The starting design is an antibody Fv that sits against a largely helical face of protein BTH_I0359 from Burkholderia thailandensis. All structures and effects on binding described here come from computational prediction, not from experiment.

Target sequence: MQMIYNSPNYCVVEFPPQDGHHAMNSGGYEIVDKNAQREIFIDGELAARFREHVKQLIQAEPSLDEVDEFLGQFDSLMTQPVVLH

Starting design: VH: QVQLVQSGAEVKKPGASVKVSCKAFGYTFTSYRLHWVRQAPGQGLEWVGWIRPSSGNTNYAQKFQGRVTMTRDTSISTAYMELSRLRSDDTAVYYCARLGASRFGSAIWGQGTMVTVSS VL: DIQMTQSPSSVSASVGDRVTIACRASESIGILLNWYQQRPGKAPQLLIYAFNTLHSGVPSRFSGSGSGTDFTLTINSLQPEDFATYYCQQNFTLSPTFGGGTKLEIK

Predicted structure:
């Protein structure tokens, strides 16, 4: 697994396939809201679309504010307590 | 108060160019992409492109490639859209807007700039 | 580009009615859909972002639902100020696209 984004408000961890994570066998992303101490794990088609968008956004050299704004759209889905790995 | 204030209405002849300005107030101009969206009379919203004010990087809708240029002046928090080789179907209200929204900021739209292209 | 298809293109309704407006994306956009309201002669205003999150100050009679490719805006108990045109917009790609709009008219 690899942290691919880290700001004062969020971090994003990329999980490659078969990394031992119980709920998945194809990889995914963990999005952590540091202030709320909540997270969501995304996989499948949503993770594939997320990966596409994030790669394009990062390659365009966005500000932290831009990336945080994007990640903030997932706030309502972040209902799980942070799980330390 | 966060707002976007645009330049006034313009009347142009076919073949001319127009440059519309958009001044940002109340937020860090360089933190967010600024979009341009147009609306022909009685029609829907059409995305033209965006500029990232920090770098000047742009992304244009394919329909406008080669005719649109987006620029900015960060010292006065102002973005510009220039559309060249105008034709009658470019008659529209042109909006600048932030289209993202989250708890960190909200989508906001300028008041619009009417550009009329007529002979 | 992701094409956004709105239906219906117009709807006539009375004050107090429930109105539902549909928006379909040509490919999955996850949850990243915005809804805008545009009154005649005014700029669009954000109603809903991230498919179901009400923008600050938006009345609770507005709600959003859906995911993936199929999304719905619902107005419960229509008010006189709600007669406007409504647009969906995908915010998933760096090249956002809008639905064709739905004009809500008084019956």
């Amino acid at each position: 697994m690899q942290m691919i984004y880290n700001s004062p408000n969020y971090c994003v961890v990329e999980f490659p396939p078969q990394d031992g994570h119980h709920a998945m066998n194809s990889g995914g992303y963990e999005i952590v809201d540091k202030n709320a101490q909540r997270e969501i794990f995304i996989d499948g088609e949503l993770a594939a679309r997320f990966r596409e968008h994030v790669k394009q956004l990062i390659q365009a050299e966005p500000s932290l504010d831009e990336v945080d704004e994007f990640l903030g759209q997932f706030d309502s889905l972040m209902t799980q307590p942070v799980v330390l790995h | 108060q966060v707002q976007l204030v645009q330049s006034g209405a313009e009347v142009k002849k076919p073949g001319a160019s127009v440059k519309v300005s958009c001044k940002a107030f109340g937020y860090t101009f360089t933190s967010y992409r600024l979009h341009w969206v147009r609306q022909a009379p009685g029609q829907g919203l059409e995305w033209v492109g965006w500029i990232r004010p920090s770098s000047g990087n742009t992304n244009y809708a394919q329909k406008f490639q080669g005719r649109v240029t987006m620029t900015r002046d960060t010292s006065i928090s102002t973005a510009y859209m220039e559309l060249s080789r105008l034709r009658s179907d470019d008659t529209a209200v042109y909006y600048c807007a932030r289209l993202g929204a989250s708890r960190f900021g909200s989508a906001i739209w300028g008041q619009g700039t009417m550009v009329t292209v007529s002979s | 580009d992701i094409q956004m298809t709105q239906s219906p293109s117009s709807v006539s309704a009375s004050v107090g009615d429930r109105v539902t407006i549909a928006c379909r994306a040509s490919e999955s956009i996850g949850i990243l859909l915005n809804w805008y309201q545009q009154r005649p002669g005014k700029a669009p205003q954000l109603l809903i972002y991230a498919f179901n999150t009400l923008h600050s100050g938006v009345p609770s009679r507005f709600s959003g639902s859906g995911s993936g490719t199929d999304f719905t805006l619902t107005i419960n108990s229509l008010q006189p100020e709600d007669f406007a045109t409504y647009y969906c917009q995908q915010n998933f790609t760096l090249s956002p696209t809008f639905g064709g709009g739905t004009k809500l008219e008084i019956k």

Numbering is sequential along each chain and follows no antibody scheme. The heavy chain meets acidic surface: its Arg33 and Arg52 pair with target Glu66, its Arg98 with Glu69, and its Arg103 with Asp33 and Asp75. Light-chain Ile31 and Leu32 cover the target's hydrophobic Phe70, Phe74 and Leu77, while light-chain Phe92 and Leu94 lie along the target helix bearing Arg49, His53 and Gln56.

With arginine in place of light-chain Thr93, the interface is predicted to become stronger. Threonine only grazes target His53, whereas the longer, positively charged arginine forms a salt bridge with target Glu52, the likely source of the gain. This variant becomes the running best.

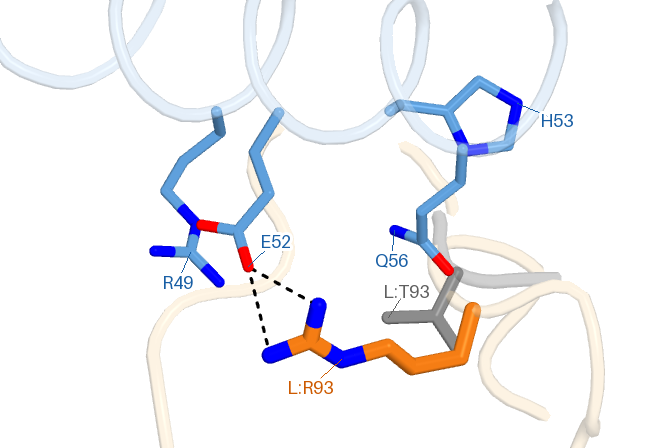
Light-chain Thr93 (gray) to arginine (orange), with target Arg49, Glu52, His53 and Gln56 (blue). Only one of the repeated predictions is pictured each time, with dashes for its possible hydrogen bonds; the text counts only contacts that most of the models share.

In silico, phenylalanine in place of light-chain Leu32 gives affinity on par with the running best. Both side chains rest against target Phe70 and Gln73, and the ring exchanges His53 for Phe74, apparently an even trade. Leucine stays.

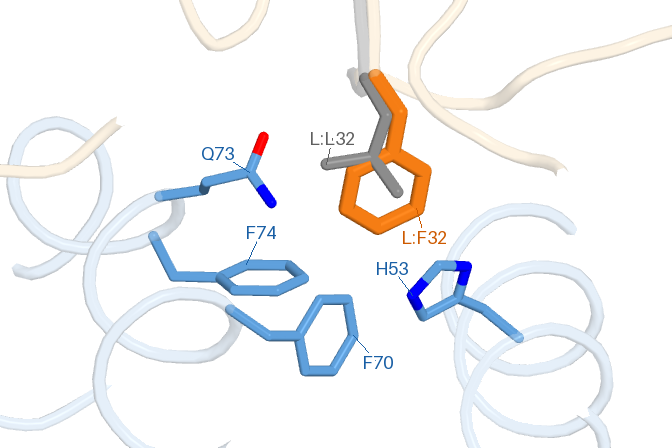
Light-chain Leu32 to phenylalanine, with target His53, Phe70, Gln73 and Phe74.

The computed binding call for alanine in place of light-chain Gly30 is no change. Like glycine, alanine only brushes target Leu46 and Arg49, so its methyl group seems to add little. It is not kept.

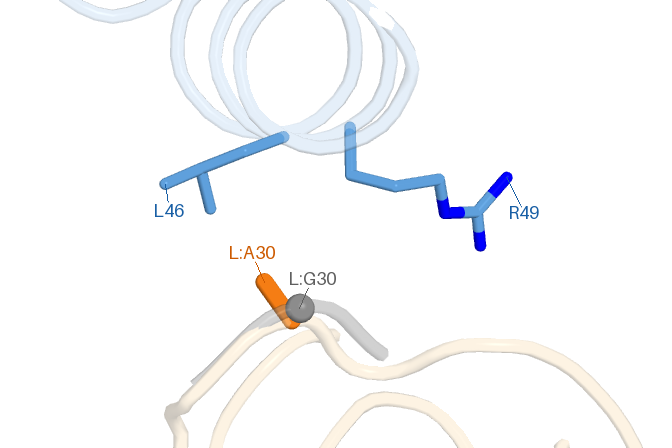
Light-chain Gly30 to alanine, beside target Leu46 and Arg49.

Lysine in place of heavy-chain Ser31: no change in predicted binding. A salt bridge replaces the hydrogen bond to target Asp65, and the backbone bond to target Ser63 persists. One polar partner seems as good as the other, and serine remains.

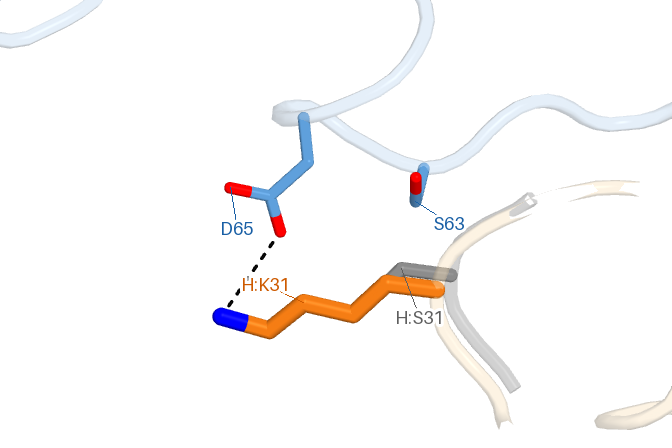
Heavy-chain Ser31 to lysine, with target Ser63 and Asp65.

The next round puts lysine in place of heavy-chain Tyr32 and tyrosines in place of light-chain Ser28 and Thr53, and the takeaway is that predicted binding deteriorates sharply. In the running best, these residues respectively lie against target Asp65 and Glu69, hydrogen-bond to Glu45, and skim Ser76. The variant cannot be placed reliably on the target, so no new contacts are available to explain the loss.

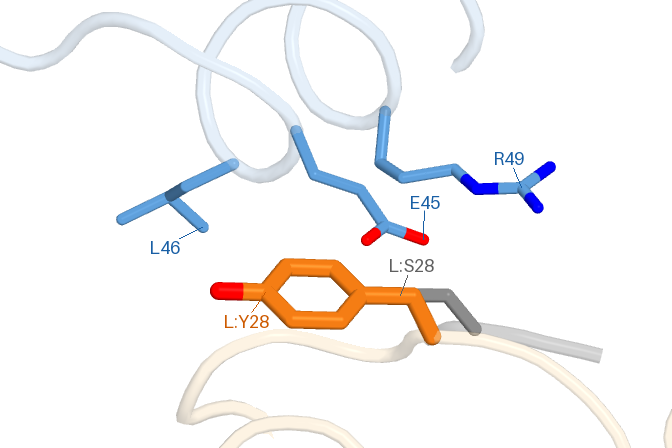
Light-chain Ser28 to tyrosine, with target Glu45, Leu46 and Arg49.

With tyrosine in place of light-chain Ser28 alone, the interface is expected to become weaker. The ring spreads over target Glu45, Leu46 and Arg49 but gives up serine's hydrogen bond, and light-chain Phe92 loses its packing against target Glu52 and His53. Bulk here may disturb the neighboring fit, which could explain part of the previous round's larger drop.

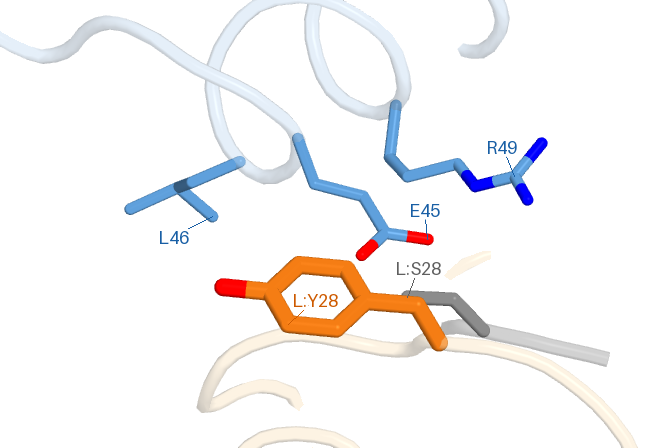
Tyrosine in place of light-chain Ser28, near target Glu45, Leu46 and Arg49.

In silico, a variant with isoleucine in place of heavy-chain Gly100, phenylalanine in place of light-chain Leu32 and asparagine in place of light-chain Arg93 declines in affinity relative to the running best. Isoleucine settles against target Glu69, and phenylalanine reaches target Arg49 and Phe74. Asparagine forfeits the salt bridge to target Glu52, while heavy-chain Arg98 and Arg103 lose theirs to Glu69 and Asp75. The lost charge pairs may outweigh the added packing.

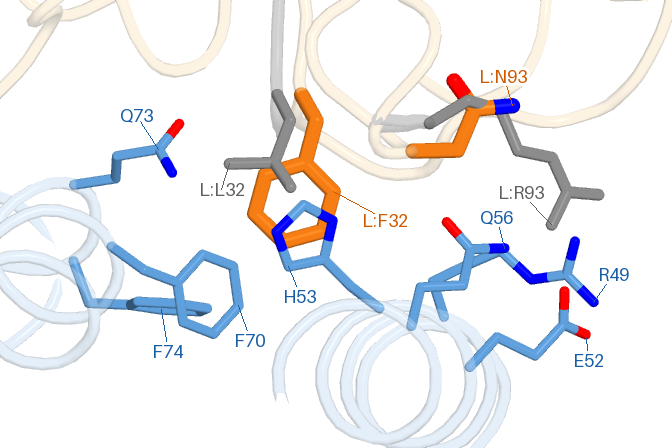
Light-chain Leu32 to phenylalanine and Arg93 to asparagine, with target Arg49, Glu52, Phe70 and Phe74.

For lysine in place of heavy-chain Gly100, with serine and asparagine in place of light-chain Phe92 and Arg93, the computed call is no change. The bridge to target Glu52 goes again, and lysine lies against target Glu69, which loses heavy-chain Arg98. Serine trades the ring's packing for a hydrogen bond to target Arg49, keeping the backbone bond to His53. New hydrogen bonds, including those from heavy-chain Tyr32 and Ala101 to target Glu69, may compensate. The running best stands.

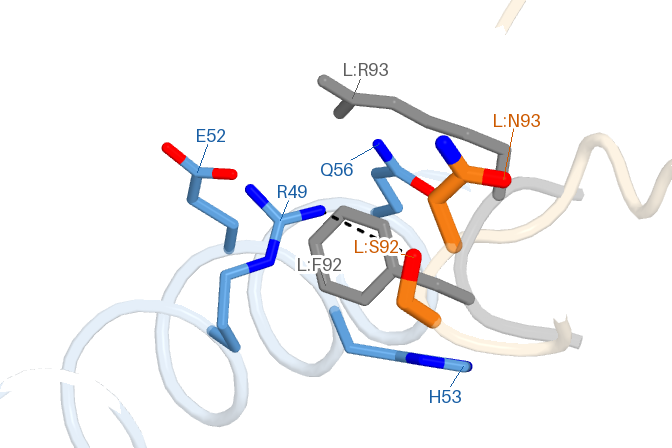
Light-chain Phe92 to serine and Arg93 to asparagine, with target Arg49, Glu52, His53 and Gln56.

Isoleucine in place of light-chain Leu94: a worse predicted binder. Leucine packs against target Gln56 and makes a backbone hydrogen bond with it, while isoleucine loses both and touches Gln59 instead. The two are the same size, so branching nearer the backbone probably fits this helix less well.

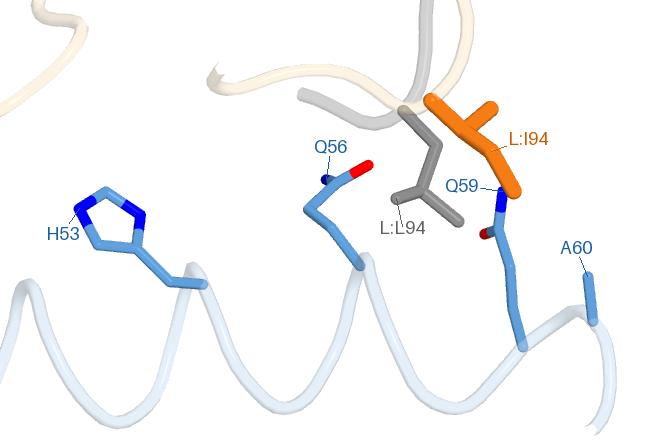
Light-chain Leu94 to isoleucine, with target His53, Gln56, Gln59 and Ala60.

The takeaway for glycine in place of heavy-chain Ser106 is that modelled binding improves. Neither residue has a consistent contact with the target, so direct contacts do not explain it. Glycine may let the third heavy-chain binding loop settle differently, and heavy-chain Arg33 does gain a backbone hydrogen bond with target Glu66. The substitution joins the running best.

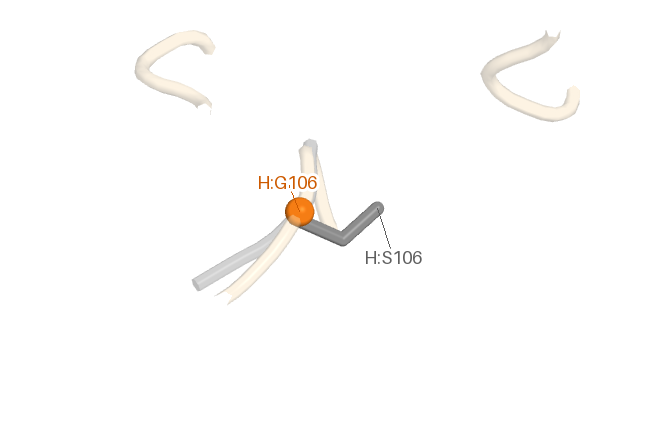
Heavy-chain Ser106 to glycine, with no target residue near enough to draw.

With phenylalanine in place of heavy-chain Ser31, the interface is predicted to be neither stronger nor weaker. The ring leans on target Ser63 and Asp65, sacrificing the hydrogen bond to Asp65. Serine, lysine and phenylalanine all keep the backbone bond to target Ser63, which may explain the tolerance. Serine is retained.

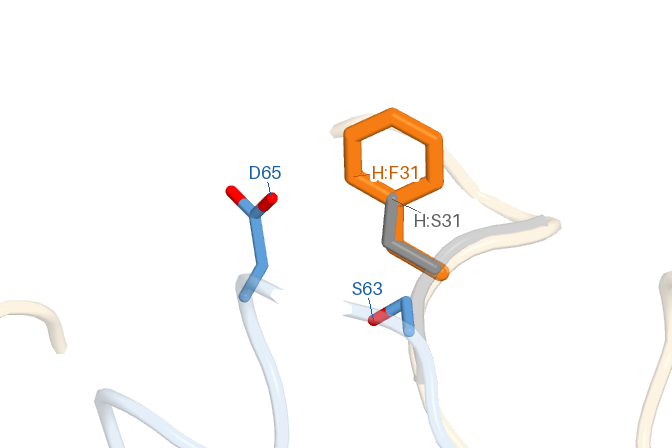
Heavy-chain Ser31 to phenylalanine, beside target Ser63 and Asp65.

Tried on the updated running best, phenylalanine in place of light-chain Leu32 again leaves computed affinity level. It makes the same exchange of target His53 for Phe74 and is again set aside.

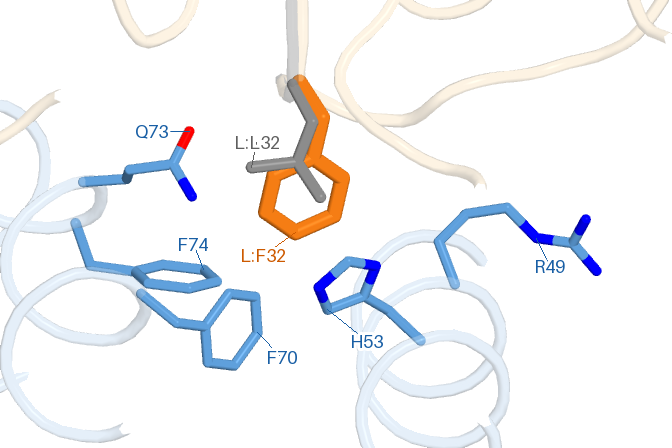
Light-chain Leu32 to phenylalanine, with target Arg49, His53, Phe70, Gln73 and Phe74.

The predicted binding call for asparagines in place of light-chain Ala50 and Thr53, plus serine in place of light-chain Asn91, is a large loss. The new asparagines add hydrogen bonds to target Gln73 and Ser76, and serine, like its predecessor, hardly engages the target. Meanwhile heavy-chain Arg103 loses its bridge to target Asp75, and heavy-chain Arg33 its backbone bond with Glu66. The new bonds may not repay those losses and the cost of shedding water, but no single substitution can be blamed.

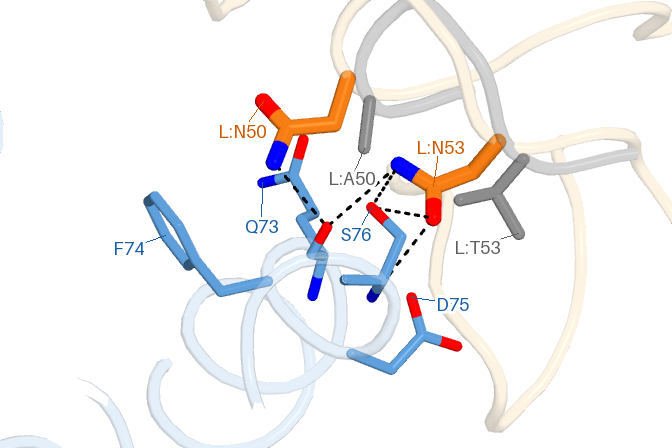
Light-chain Ala50 and Thr53 to asparagine, with target Gln73, Phe74, Asp75 and Ser76.

Tyrosine in place of light-chain Gly30: a worse binder, as modelled. The ring gains packing against target Leu46 and Phe74, but light-chain Leu32 leaves target His53 and heavy-chain Arg103 loses its hydrogen bond to target Tyr10. Since alanine is tolerated here, the larger group may be nudging the antibody out of position.

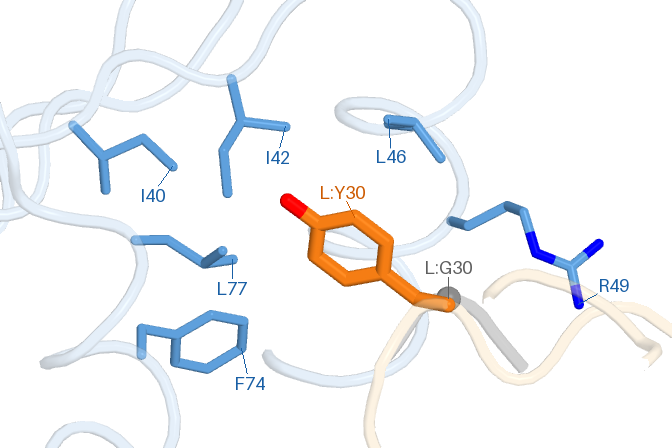
Light-chain Gly30 to tyrosine, with target Leu46, Arg49, Phe74 and Leu77.

For alanine, phenylalanine and threonine in place of light-chain Gly30, Leu32 and Arg93, the takeaway is that predicted binding deteriorates. Alanine meets target Arg49 and phenylalanine reaches Phe74, but threonine cannot form the bridge to Glu52. The first two substitutions are each neutral alone, which points to the missing arginine as the likely cause.

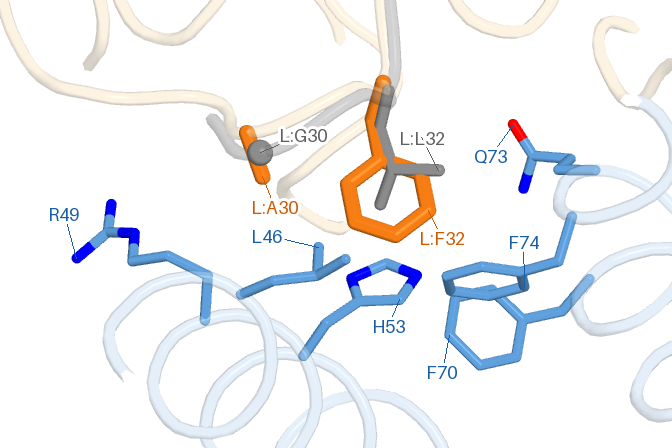
Light-chain Gly30 to alanine and Leu32 to phenylalanine, with target Leu46, Arg49, Phe70 and Phe74.

With leucine in place of heavy-chain Gly100, the interface is expected to become far weaker. Glycine scarcely reaches target Glu69, whereas leucine presses against Glu66, Glu69 and Phe70, and heavy-chain Arg33 loses its backbone bond with target Glu66. A branched hydrophobic group probably crowds these acids without offering a polar partner. That fits the earlier loss with isoleucine and the even result with flexible, charged lysine, though both come with other substitutions.

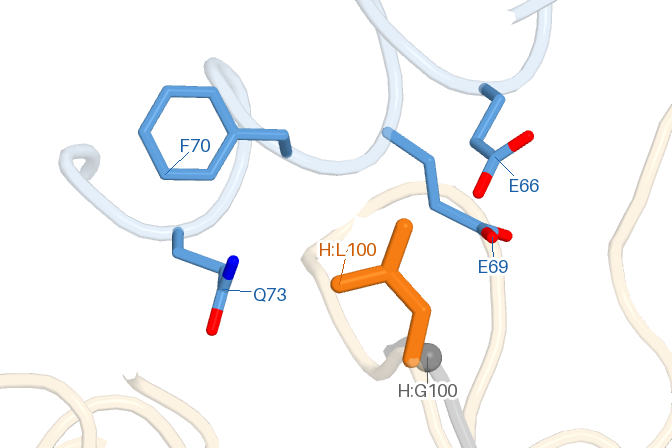
Heavy-chain Gly100 to leucine, with target Glu66, Glu69, Phe70 and Gln73.

In silico, lysines in place of heavy-chain Asn57 and light-chain Asn52, with alanine in place of light-chain Gly30, improve affinity slightly over the running best. The heavy-chain lysine hydrogen-bonds to the backbone of target Gln59, where asparagine only grazes Glu61. The light-chain lysine gives up a hydrogen bond to target Ser76, alanine stays peripheral, and light-chain Glu27 gains a salt bridge to target Arg49. The credit cannot be divided, and all three are carried forward.

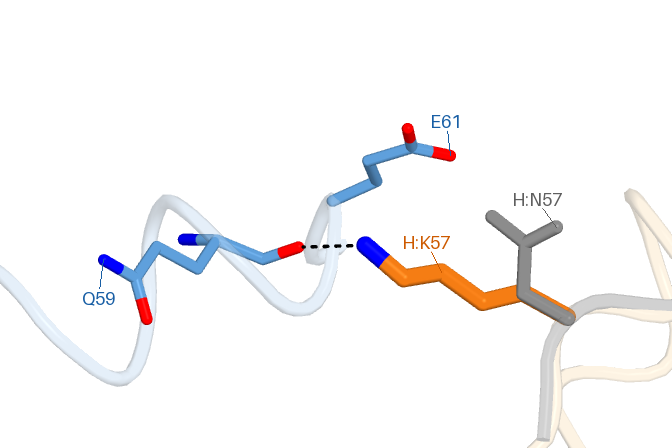
Heavy-chain Asn57 to lysine, with target Gln59 and Glu61.

The computed call for asparagine, threonine and phenylalanine in place of light-chain Lys52, Arg93 and Leu94 is a large loss. Asparagine restores the bond to target Ser76, threonine drops the bridge to Glu52, and phenylalanine adds His53 and Leu57 to leucine's contacts with Gln56 and Ala60. Heavy-chain Arg33 and Arg52 also lose hydrogen bonds to the target. The missing charge and the bulkier ring may both contribute.

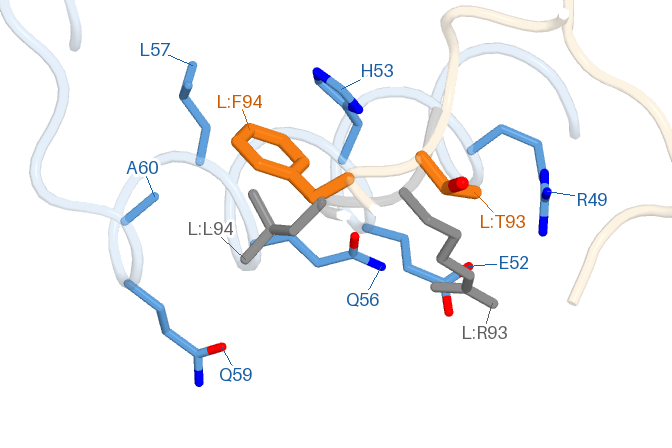
Light-chain Arg93 to threonine and Leu94 to phenylalanine, with target Glu52, His53, Gln56, Leu57 and Ala60.

The best design overall carries heavy-chain Lys57 and Gly106 with light-chain Ala30, Lys52 and Arg93. It is predicted to bind far better than the start, and its interface is modelled with confidence.

Final design: VH: QVQLVQSGAEVKKPGASVKVSCKAFGYTFTSYRLHWVRQAPGQGLEWVGWIRPSSGKTNYAQKFQGRVTMTRDTSISTAYMELSRLRSDDTAVYYCARLGASRFGGAIWGQGTMVTVSS VL: DIQMTQSPSSVSASVGDRVTIACRASESIAILLNWYQQRPGKAPQLLIYAFKTLHSGVPSRFSGSGSGTDFTLTINSLQPEDFATYYCQQNFRLSPTFGGGTKLEIK

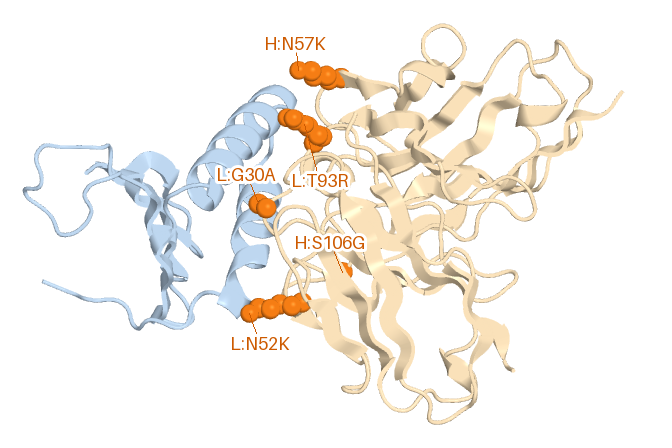
The final complex, with the target pale blue, the antibody pale orange and the side chains that differ from the start as orange spheres.

Against this target, the predictions favor positive side chains that reach particular acids: heavy-chain Arg33 and Arg52 at target Glu66, heavy-chain Arg98 at Glu69, heavy-chain Arg103 at Asp33 and Asp75, and light-chain Arg93 at Glu52. Only the last is tested by substitution. Around target Phe70, Phe74 and Leu77 they favor hydrophobic cover from light-chain Ile31 and either leucine or phenylalanine at light-chain position 32. They also prefer leucine at light-chain position 94, against target Gln56, and glycine at heavy-chain position 106, while heavy-chain position 31 accepts varied side chains.

The predictions weigh against tyrosine at light-chain positions 28 and 30, where small residues suit, and against branched hydrophobic groups at heavy-chain position 100. They also disfavor the combined polar substitutions around target Gln73 and Ser76. Extra packing or hydrogen bonding tends not to improve predicted binding when established salt bridges and hydrogen bonds are lost in exchange.